A helical protein surface that mixes charged side chains with leucines poses an awkward problem for a binder. Covering nonpolar atoms releases water and favors association, but any charged group covered along with them needs a new partner to replace the water it loses. The target here, a surface antigen (possibly just one domain of it), offers such a surface, and the binder is a nanobody of 120 residues.

Target sequence: MTNPNLTNTNNQTSRVNIDPNDHWRSSYATRPYYQEASLDTPDLDYDRDFSKAYELGSRARAEHDRNTQFEDVEGNLKESWEELKAESRLKWEQAKQAIKDAWDRI

Starting nanobody: QVQLQESGGGLVQAGGSLRLSCAASGRTSSIRKVAWFRQTPGKEREFVAAIIWAYGVTLYADSVKGRLTISRGNAKNTVSLQMNVLKPDDTAVYYCAAKTRETGSRYGYWGQGTQVTVSS

Predicted structure:
């Protein structure tokens, strides 16, 4: 579907005119996976641990049409996460939930 | 096989701006990640910024956050590095490098480099 050279040039926040990361920075701690992950890592940090997961999910959603299911691109997302996660302390299963949250938000 | 060609280097005054471009050719569908590195005289090459090819998510070295921006370029199969508020310490040869599915975790393809010189 998507050509990696020619992604959309618009920010996905045009509906509310705010950065998608501003949404998740203010809400990530309300999510069930945050509570689970905090048992493993009590001092979770948005910028270190979560921000790239949300960015990845949002950008991936923008690259695919609405008929594409998250499960269809999960492998590609896992590969991309491995290239992004250098400082994150999230396990893949925790990161996947954050990625999917952003993918689902549209 | 992937070939990379940098462009946009040159001489610029401190505080100025410059835009570098990296054009990829060959088997570009295999590219997973493109990064900029720089090498200053007397130092080892250092990571500057990277972009994940599939979805455009970016990474930056702490030393350049807020001043340098990596993005997909205007032309197909290109990556840009916008460099703002340049300092003499940014003087270096800038290299574009790529990881592909075949190279695994290594940057297996490199451009020839483009010189950026920032005068005080």
């Amino acid at each position: 579907m998507t050509n990696p050279n020619l992604t959309n040039t618009n920010n996905q926040t045009s509906r509310v005119n705010i950065d998608p990361n501003d949404h998740w920075r203010s809400s990530y701690a309300t999510r069930p996976y945050y509570q689970e992950a905090s048992l493993d890592t009590p001092d979770l940090d948005y910028d270190r641990d979560f921000s790239k997961a949300y960015e990845l999910g949002s950008r991936a959603r923008a690259e695919h049409d609405r008929n594409t299911q998250f499960e269809d691109v999960e492998g590609n997302l896992k590969e991309s996460w491995e290239e992004l996660k250098a400082e994150s302390r999230l396990k893949w299963e925790q990161a996947k939930q954050a990625i999917k949250d952003a993918w689902d938000r549209i | 096989q992937v070939q990379l060609q940098e462009s946009g280097g040159g001489l610029v005054q401190a505080g100025g701006s410059l835009r570098l471009s990296c054009a990829a050719s060959g088997r570009t569908s295999s590219i997973r990640k493109v990064a900029w590195f720089r090498q200053t005289p007397g130092k080892e090459r250092e990571f500057v910024a990277a972009i994940i090819w599939a979805y455009g998510v970016t990474l930056y070295a702490d030393s350049v956050k807020g001043r340098l921006t990596i993005s997909r370029g205007n032309a197909k199969n290109t990556v840009s590095l916008q460099m703002n508020v340049l300092k003499p310490d940014d003087t270096a040869v800038y290299y574009c490098a790529a990881k592909t599915r075949e190279t695994g975790s290594r940057y297996g393809y490199w451009g020839q480099g483009t010189q950026v010189t920032v005068s005080s």

The structures are models, and every effect on binding drawn from them is a prediction, with nothing measured. Residues are numbered sequentially along each chain, without an antibody numbering scheme. At the start, the nanobody's CDR2 loop lies against the target's helices, while basic residues from CDR1 and CDR3 meet the target's Glu79 and Glu83. Each step is built on, and compared with, the best design so far.

The first step makes three swaps in CDR2: I52L, Y55L and V57P. The binder's Ile52 rests on the target's Glu83 and Leu84, and Val57 on Glu55, Leu56, Arg59 and Leu84. Its Tyr55 lies among target residues Leu56, Arg59, Ala60, Glu63, His64 and Leu77, and hydrogen-bonds to His64. Predicted binding is greatly reduced, and the model cannot place the nanobody reliably. Leucine cannot make the tyrosine's hydrogen bond and proline may distort the loop, but the swaps cannot be judged separately.

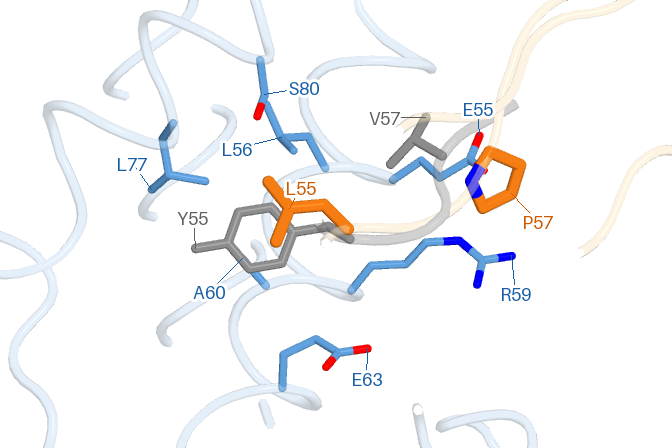
Y55L and V57P on the earlier pose near target Leu56, Arg59 and Glu63, with old side chains gray, new ones orange and target residues blue. The close-ups each come from a single predicted structure, whose polar contacts are dashed; only those that persist from model to model count as bonds in the text.

Next, V57M alone replaces the valine that touches the target's Glu55, Leu56, Arg59 and Leu84. The variant is predicted to bind more tightly and becomes the best design so far. Met57 keeps those neighbors and also reaches the target's Lys52, while the pose shifts and framework Arg72 loses its salt bridge to target Glu63. A long, flexible nonpolar chain probably fits well over the leucines and the carbon stems of the charged residues.

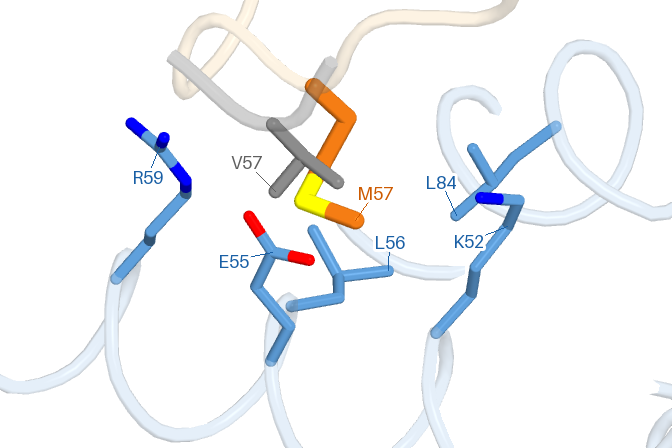
V57M beside target Lys52, Glu55, Leu56, Arg59 and Leu84.

The third step combines T58Y and L59V in CDR2 with G104R in CDR3. Thr58 grazes the target's Lys52 and Leu84, Leu59 packs against both, and Gly104 has no lasting contact. This design ranks far lower. Tyr58 finds no stable partner, Val59 only brushes Leu84, and Arg104 just reaches Glu83. The shorter residue at 59 may give up packing that neither larger newcomer replaces.

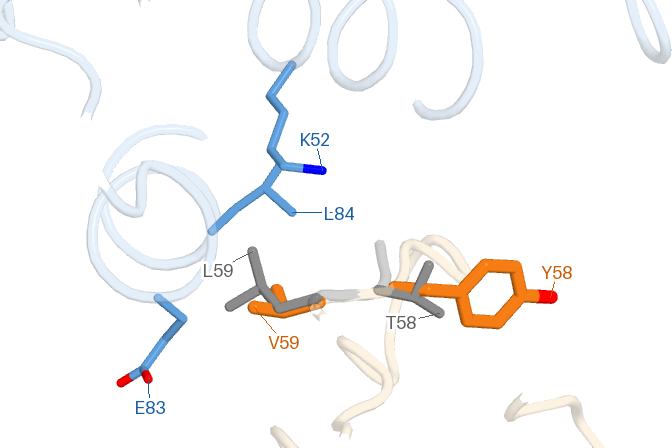
L59V and T58Y near target Lys52, Glu83 and Leu84.

W53L, A54R and K99W come next. In CDR2, Trp53 makes no steady contact and Ala54 lightly touches the target's Ser80; in CDR3, Lys99 forms a salt bridge with target Glu83. Predicted binding is improved, and all three swaps are carried forward. Leu53 stays clear of the target, but Arg54 packs and hydrogen-bonds against Asn76 and pairs with Glu79, and Trp99 lies on Glu83. Elsewhere, the binder's Leu59 gains contact with Ala86, Lys33 loses its packing and salt bridge with Glu83, and Ile52 leaves Ser80. The new contacts plausibly outweigh the lost ones, though no single swap can take the credit.

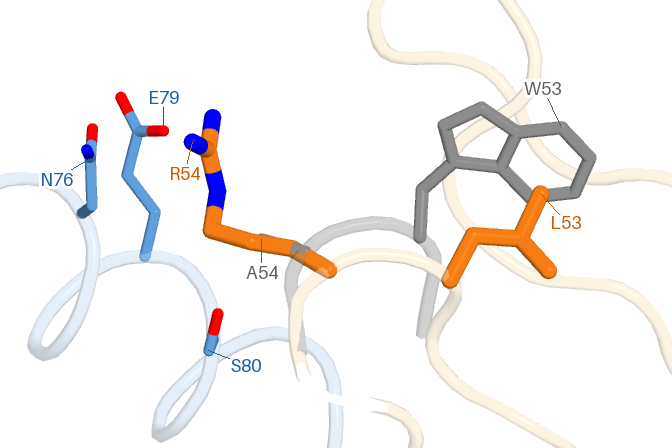
A54R and W53L near target Asn76, Glu79 and Ser80.

In CDR3, R101Y exchanges an arginine that packs against the target's Glu79 and forms salt bridges with Glu79 and Glu83. The swap is predicted to be damaging. Tyr101 only skims Glu79, and the binder's Trp99 and Leu59 lose their contacts with Glu83 and Ala86. A neutral ring is probably a poor substitute for a positive charge between two carboxylates.

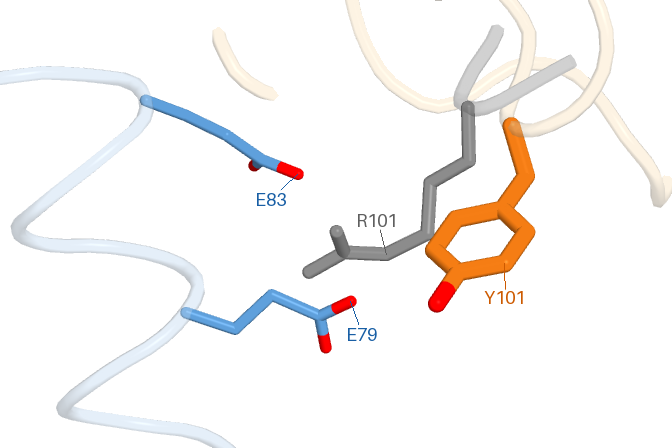
R101Y with target Glu79 and Glu83.

The sixth step is M57I, at the methionine that now covers the target's Lys52, Glu55, Leu56 and Leu84. It ranks lower, so methionine stays. Ile57 touches Glu55, Leu56, Arg59 and Leu84 but misses Lys52, and the binder's Leu59 comes away from Ala86. Isoleucine resembles the original valine in branching next to the backbone, which suggests that reach and flexibility matter here as well as hydrophobicity.

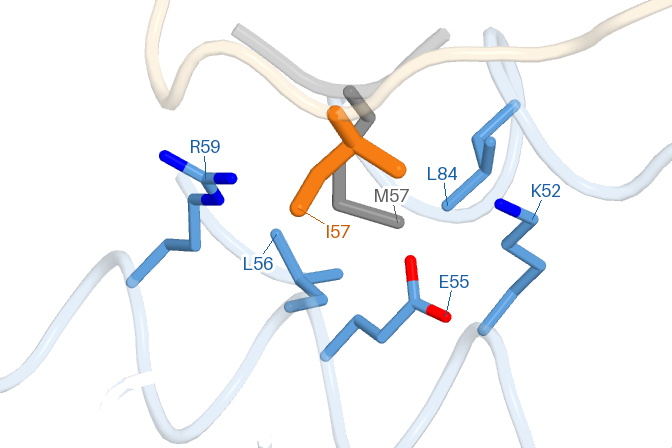
M57I among target Lys52, Glu55, Leu56, Arg59 and Leu84.

R32K, I52K and Y55H are then made together. Arg32, in CDR1, pairs with the target's Glu79 and Glu83, Ile52 rests on Glu83 and Leu84, and Tyr55 keeps its packing and its hydrogen bond to His64. The variant is predicted to bind much more weakly, and no dependable pose emerges. A charge placed against Leu84 could be costly, as could the shorter ring at 55, but the cause is not isolated.

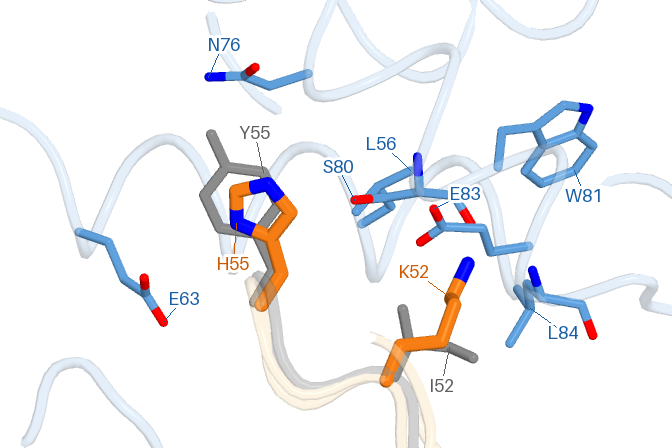
Y55H and I52K on the earlier pose, near target Leu56, Glu63, Ser80, Glu83 and Leu84.

I52V removes one carbon from the isoleucine lying against the target's Glu83 and Leu84. The swap is predicted to be advantageous and joins the best design so far. Val52 keeps both contacts and adds Ser80, and the binder's Tyr55 gains Asn76, although Leu59 loses Leu84. A smaller side chain that touches more suggests that the loop can now settle closer to the helix.

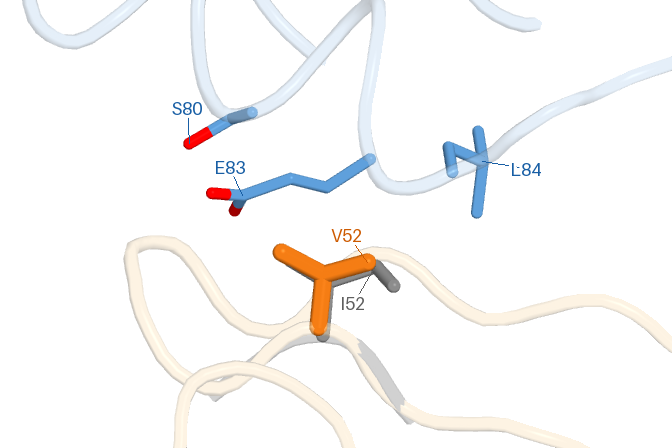
I52V against target Ser80, Glu83 and Leu84.

The ninth step combines R32K, V52I and M57V. Arg32 bridges the target's Glu79 and Glu83, Val52 touches Ser80, Glu83 and Leu84, and Met57 stretches from Lys52 to Leu84. Predicted binding is reduced. Lys32 packs against Glu83 without either salt bridge, Ile52 misses Ser80, and Val57 misses Lys52 and Arg59. Gains elsewhere, including a salt bridge from the binder's Arg54 to Glu79, apparently do not compensate. Two of these swaps undo earlier improvements, so the lysine's share is unclear.

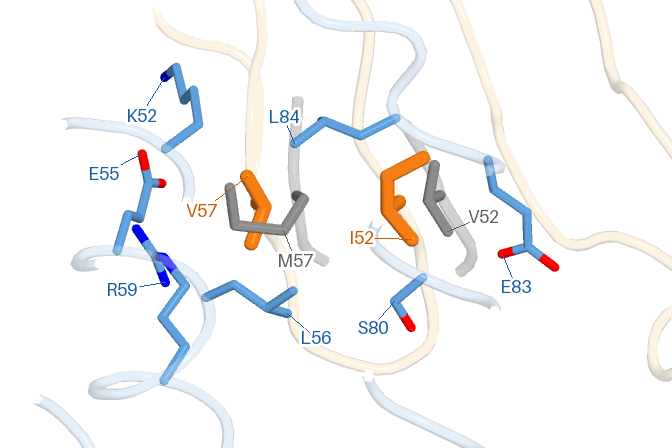
M57V and V52I near target Lys52, Leu56, Ser80, Glu83 and Leu84.

Y55G removes the whole side chain that sits among the target's Leu56, Ala60, Glu63, His64, Asn76 and Leu77 and hydrogen-bonds to His64. The design ranks far lower, with no reliable placement on the target. Glycine supplies neither the packing nor the hydrogen bond and may loosen the loop, so the tyrosine looks like an anchor.

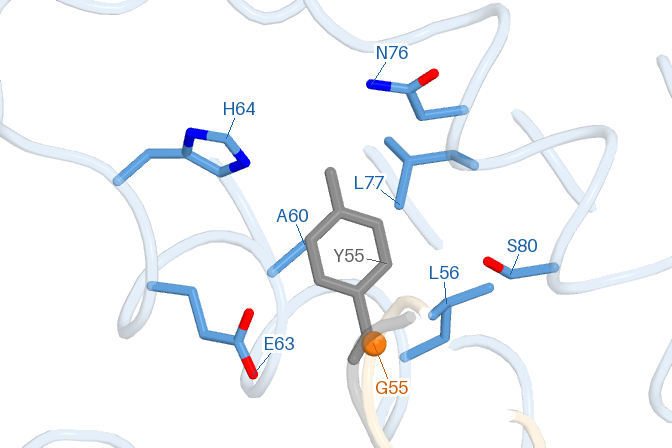
Y55G on the earlier pose, with target Leu56, Ala60, Glu63, His64 and Leu77.

With R32Q, a neutral amide replaces the arginine paired with the target's Glu79 and Glu83. Predicted binding is sharply reduced. Gln32 manages a hydrogen bond to Glu79, but both salt bridges are gone, and the binder's Trp99 and Arg101 lose their packing on Glu83 and Glu79. The acidic pair seems to need more than a polar partner. Since lysine also failed to form those salt bridges, arginine's broad guanidinium group may matter along with its charge.

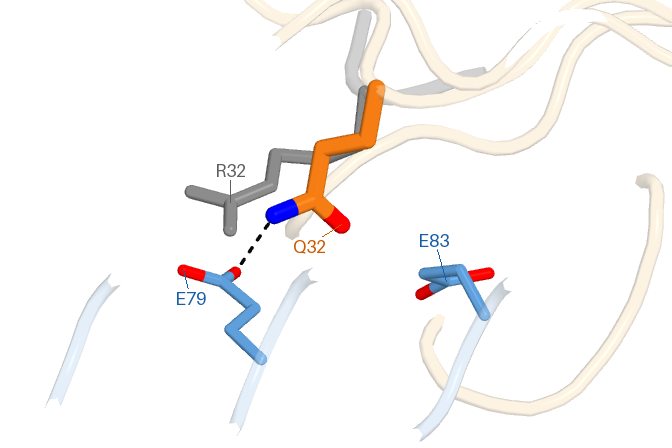
R32Q facing target Glu79 and Glu83.

Y55F takes only the hydroxyl from the tyrosine that packs between the target's helices and hydrogen-bonds to His64. The swap is predicted to be severely damaging, and the model finds no trustworthy pose. Because the ring is retained, the likeliest explanation is that the hydroxyl's bond to His64 helps fix the loop in place. A substitution that looks conservative can remove the very atom a site depends on.

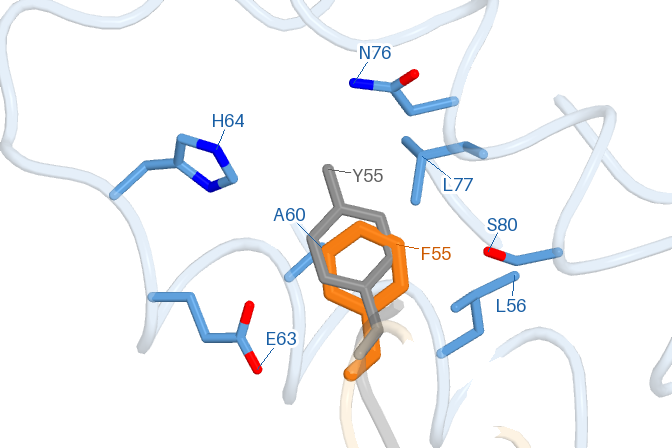
Y55F among target Leu56, Ala60, Glu63, His64 and Leu77.

V52N puts an amide in place of the valine touching the target's Ser80, Glu83 and Leu84. This variant is predicted to bind far more weakly and has no well-defined pose. Asparagine is close to valine in size, so polarity is the likely problem: beside Leu84, its amide may lose water without finding hydrogen-bond partners.

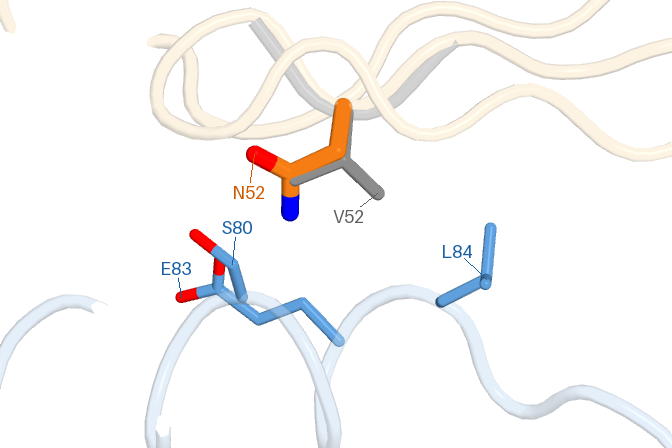
V52N on the earlier pose, beside target Ser80, Glu83 and Leu84.

The next step combines R32K, V52I and M57I, replacing the arginine paired with the target's Glu79 and Glu83, the valine on Ser80, Glu83 and Leu84, and the methionine that reaches Lys52. It ranks much lower. The pose shifts, Lys32 hardly touches Glu83, Ile52 misses Ser80, Ile57 misses Lys52, and the binder's Trp99 leaves Glu83. These losses resemble those of the ninth step, which differs only in having valine at 57, and the contacts do not clearly explain the larger drop.

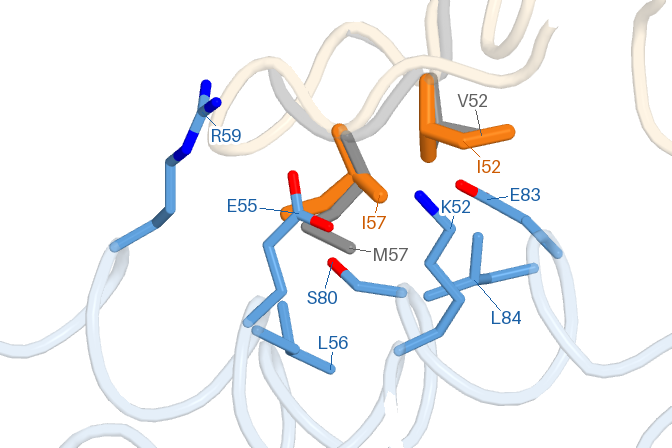
M57I and V52I, with the old binder laid onto the new pose, near target Lys52, Leu56, Ser80 and Leu84.

R54N shortens the CDR2 arginine, which in the best design so far simply packs against the target's Asn76. Predicted binding is reduced. Asn54 hydrogen-bonds to Asn76 and Ser80, but the binder's Arg101 loses its packing on Glu79 and its salt bridge to Glu83. The new hydrogen bonds apparently do not repay the loss of a long, positive side chain near the acidic patch.

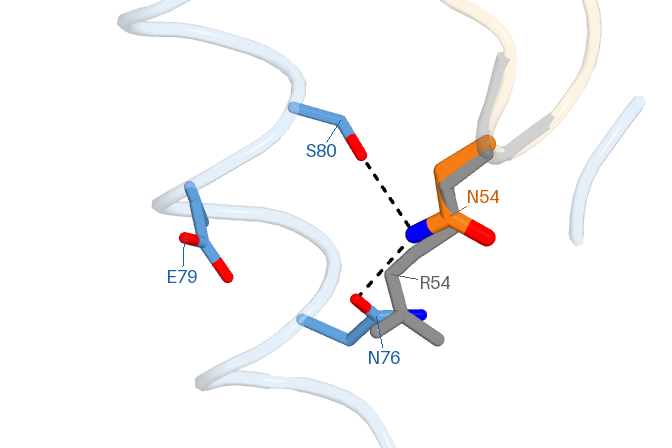
R54N near target Asn76, Glu79 and Ser80.

R54Q tries a longer amide in place of the same arginine against the target's Asn76. It is predicted to bind more weakly. Gln54 only brushes Glu63, Asn76 and Ser80, and the binder's Arg101 again loses its salt bridge to Glu83, though Arg32 and Leu59 gain some packing. With both amides falling short, arginine may help through its charge and by supporting neighboring contacts.

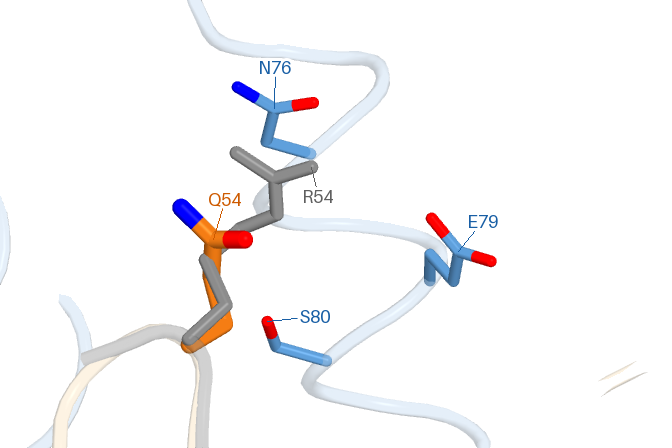
R54Q near target Asn76, Glu79 and Ser80.

The best design overall is the one from the eighth step, carrying I52V, W53L, A54R, V57M and K99W. It ranks far above the starting nanobody, and its interface is modeled with confidence.

Final nanobody: QVQLQESGGGLVQAGGSLRLSCAASGRTSSIRKVAWFRQTPGKEREFVAAIVLRYGMTLYADSVKGRLTISRGNAKNTVSLQMNVLKPDDTAVYYCAAWTRETGSRYGYWGQGTQVTVSS

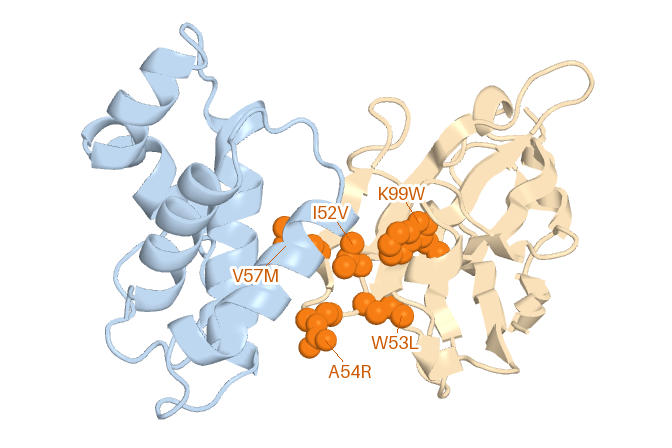
The final complex, with the target pale blue, the binder pale orange and side chains that differ from the start as orange spheres.

For this target, the predictions favor a closely fitted CDR2 next to a cluster of positive charge. Binder position 55 wants tyrosine, with its ring against the target's Leu56, Ala60 and Leu77 and its hydroxyl available to His64. Position 52 wants a small nonpolar residue, best valine, against Ser80, Glu83 and Leu84. Position 57 wants methionine's flexible reach from Leu84 to Lys52. Arginines at 32 and 101 suit the target's Glu79 and Glu83, and arginine at 54, against Asn76, is preferred to either amide. Backbone-mediated hydrogen bonds from the binder's Lys33 to Glu83 and Thr58 to Lys52 complete the interface, along with Trp99 on Glu83, although neither Trp99 nor Leu53 was tested alone.

The predictions argue against removing the hydroxyl or ring at 55, putting a polar group at 52, using valine or isoleucine at 57, and exchanging the arginines at 32, 54 or 101 for neutral residues.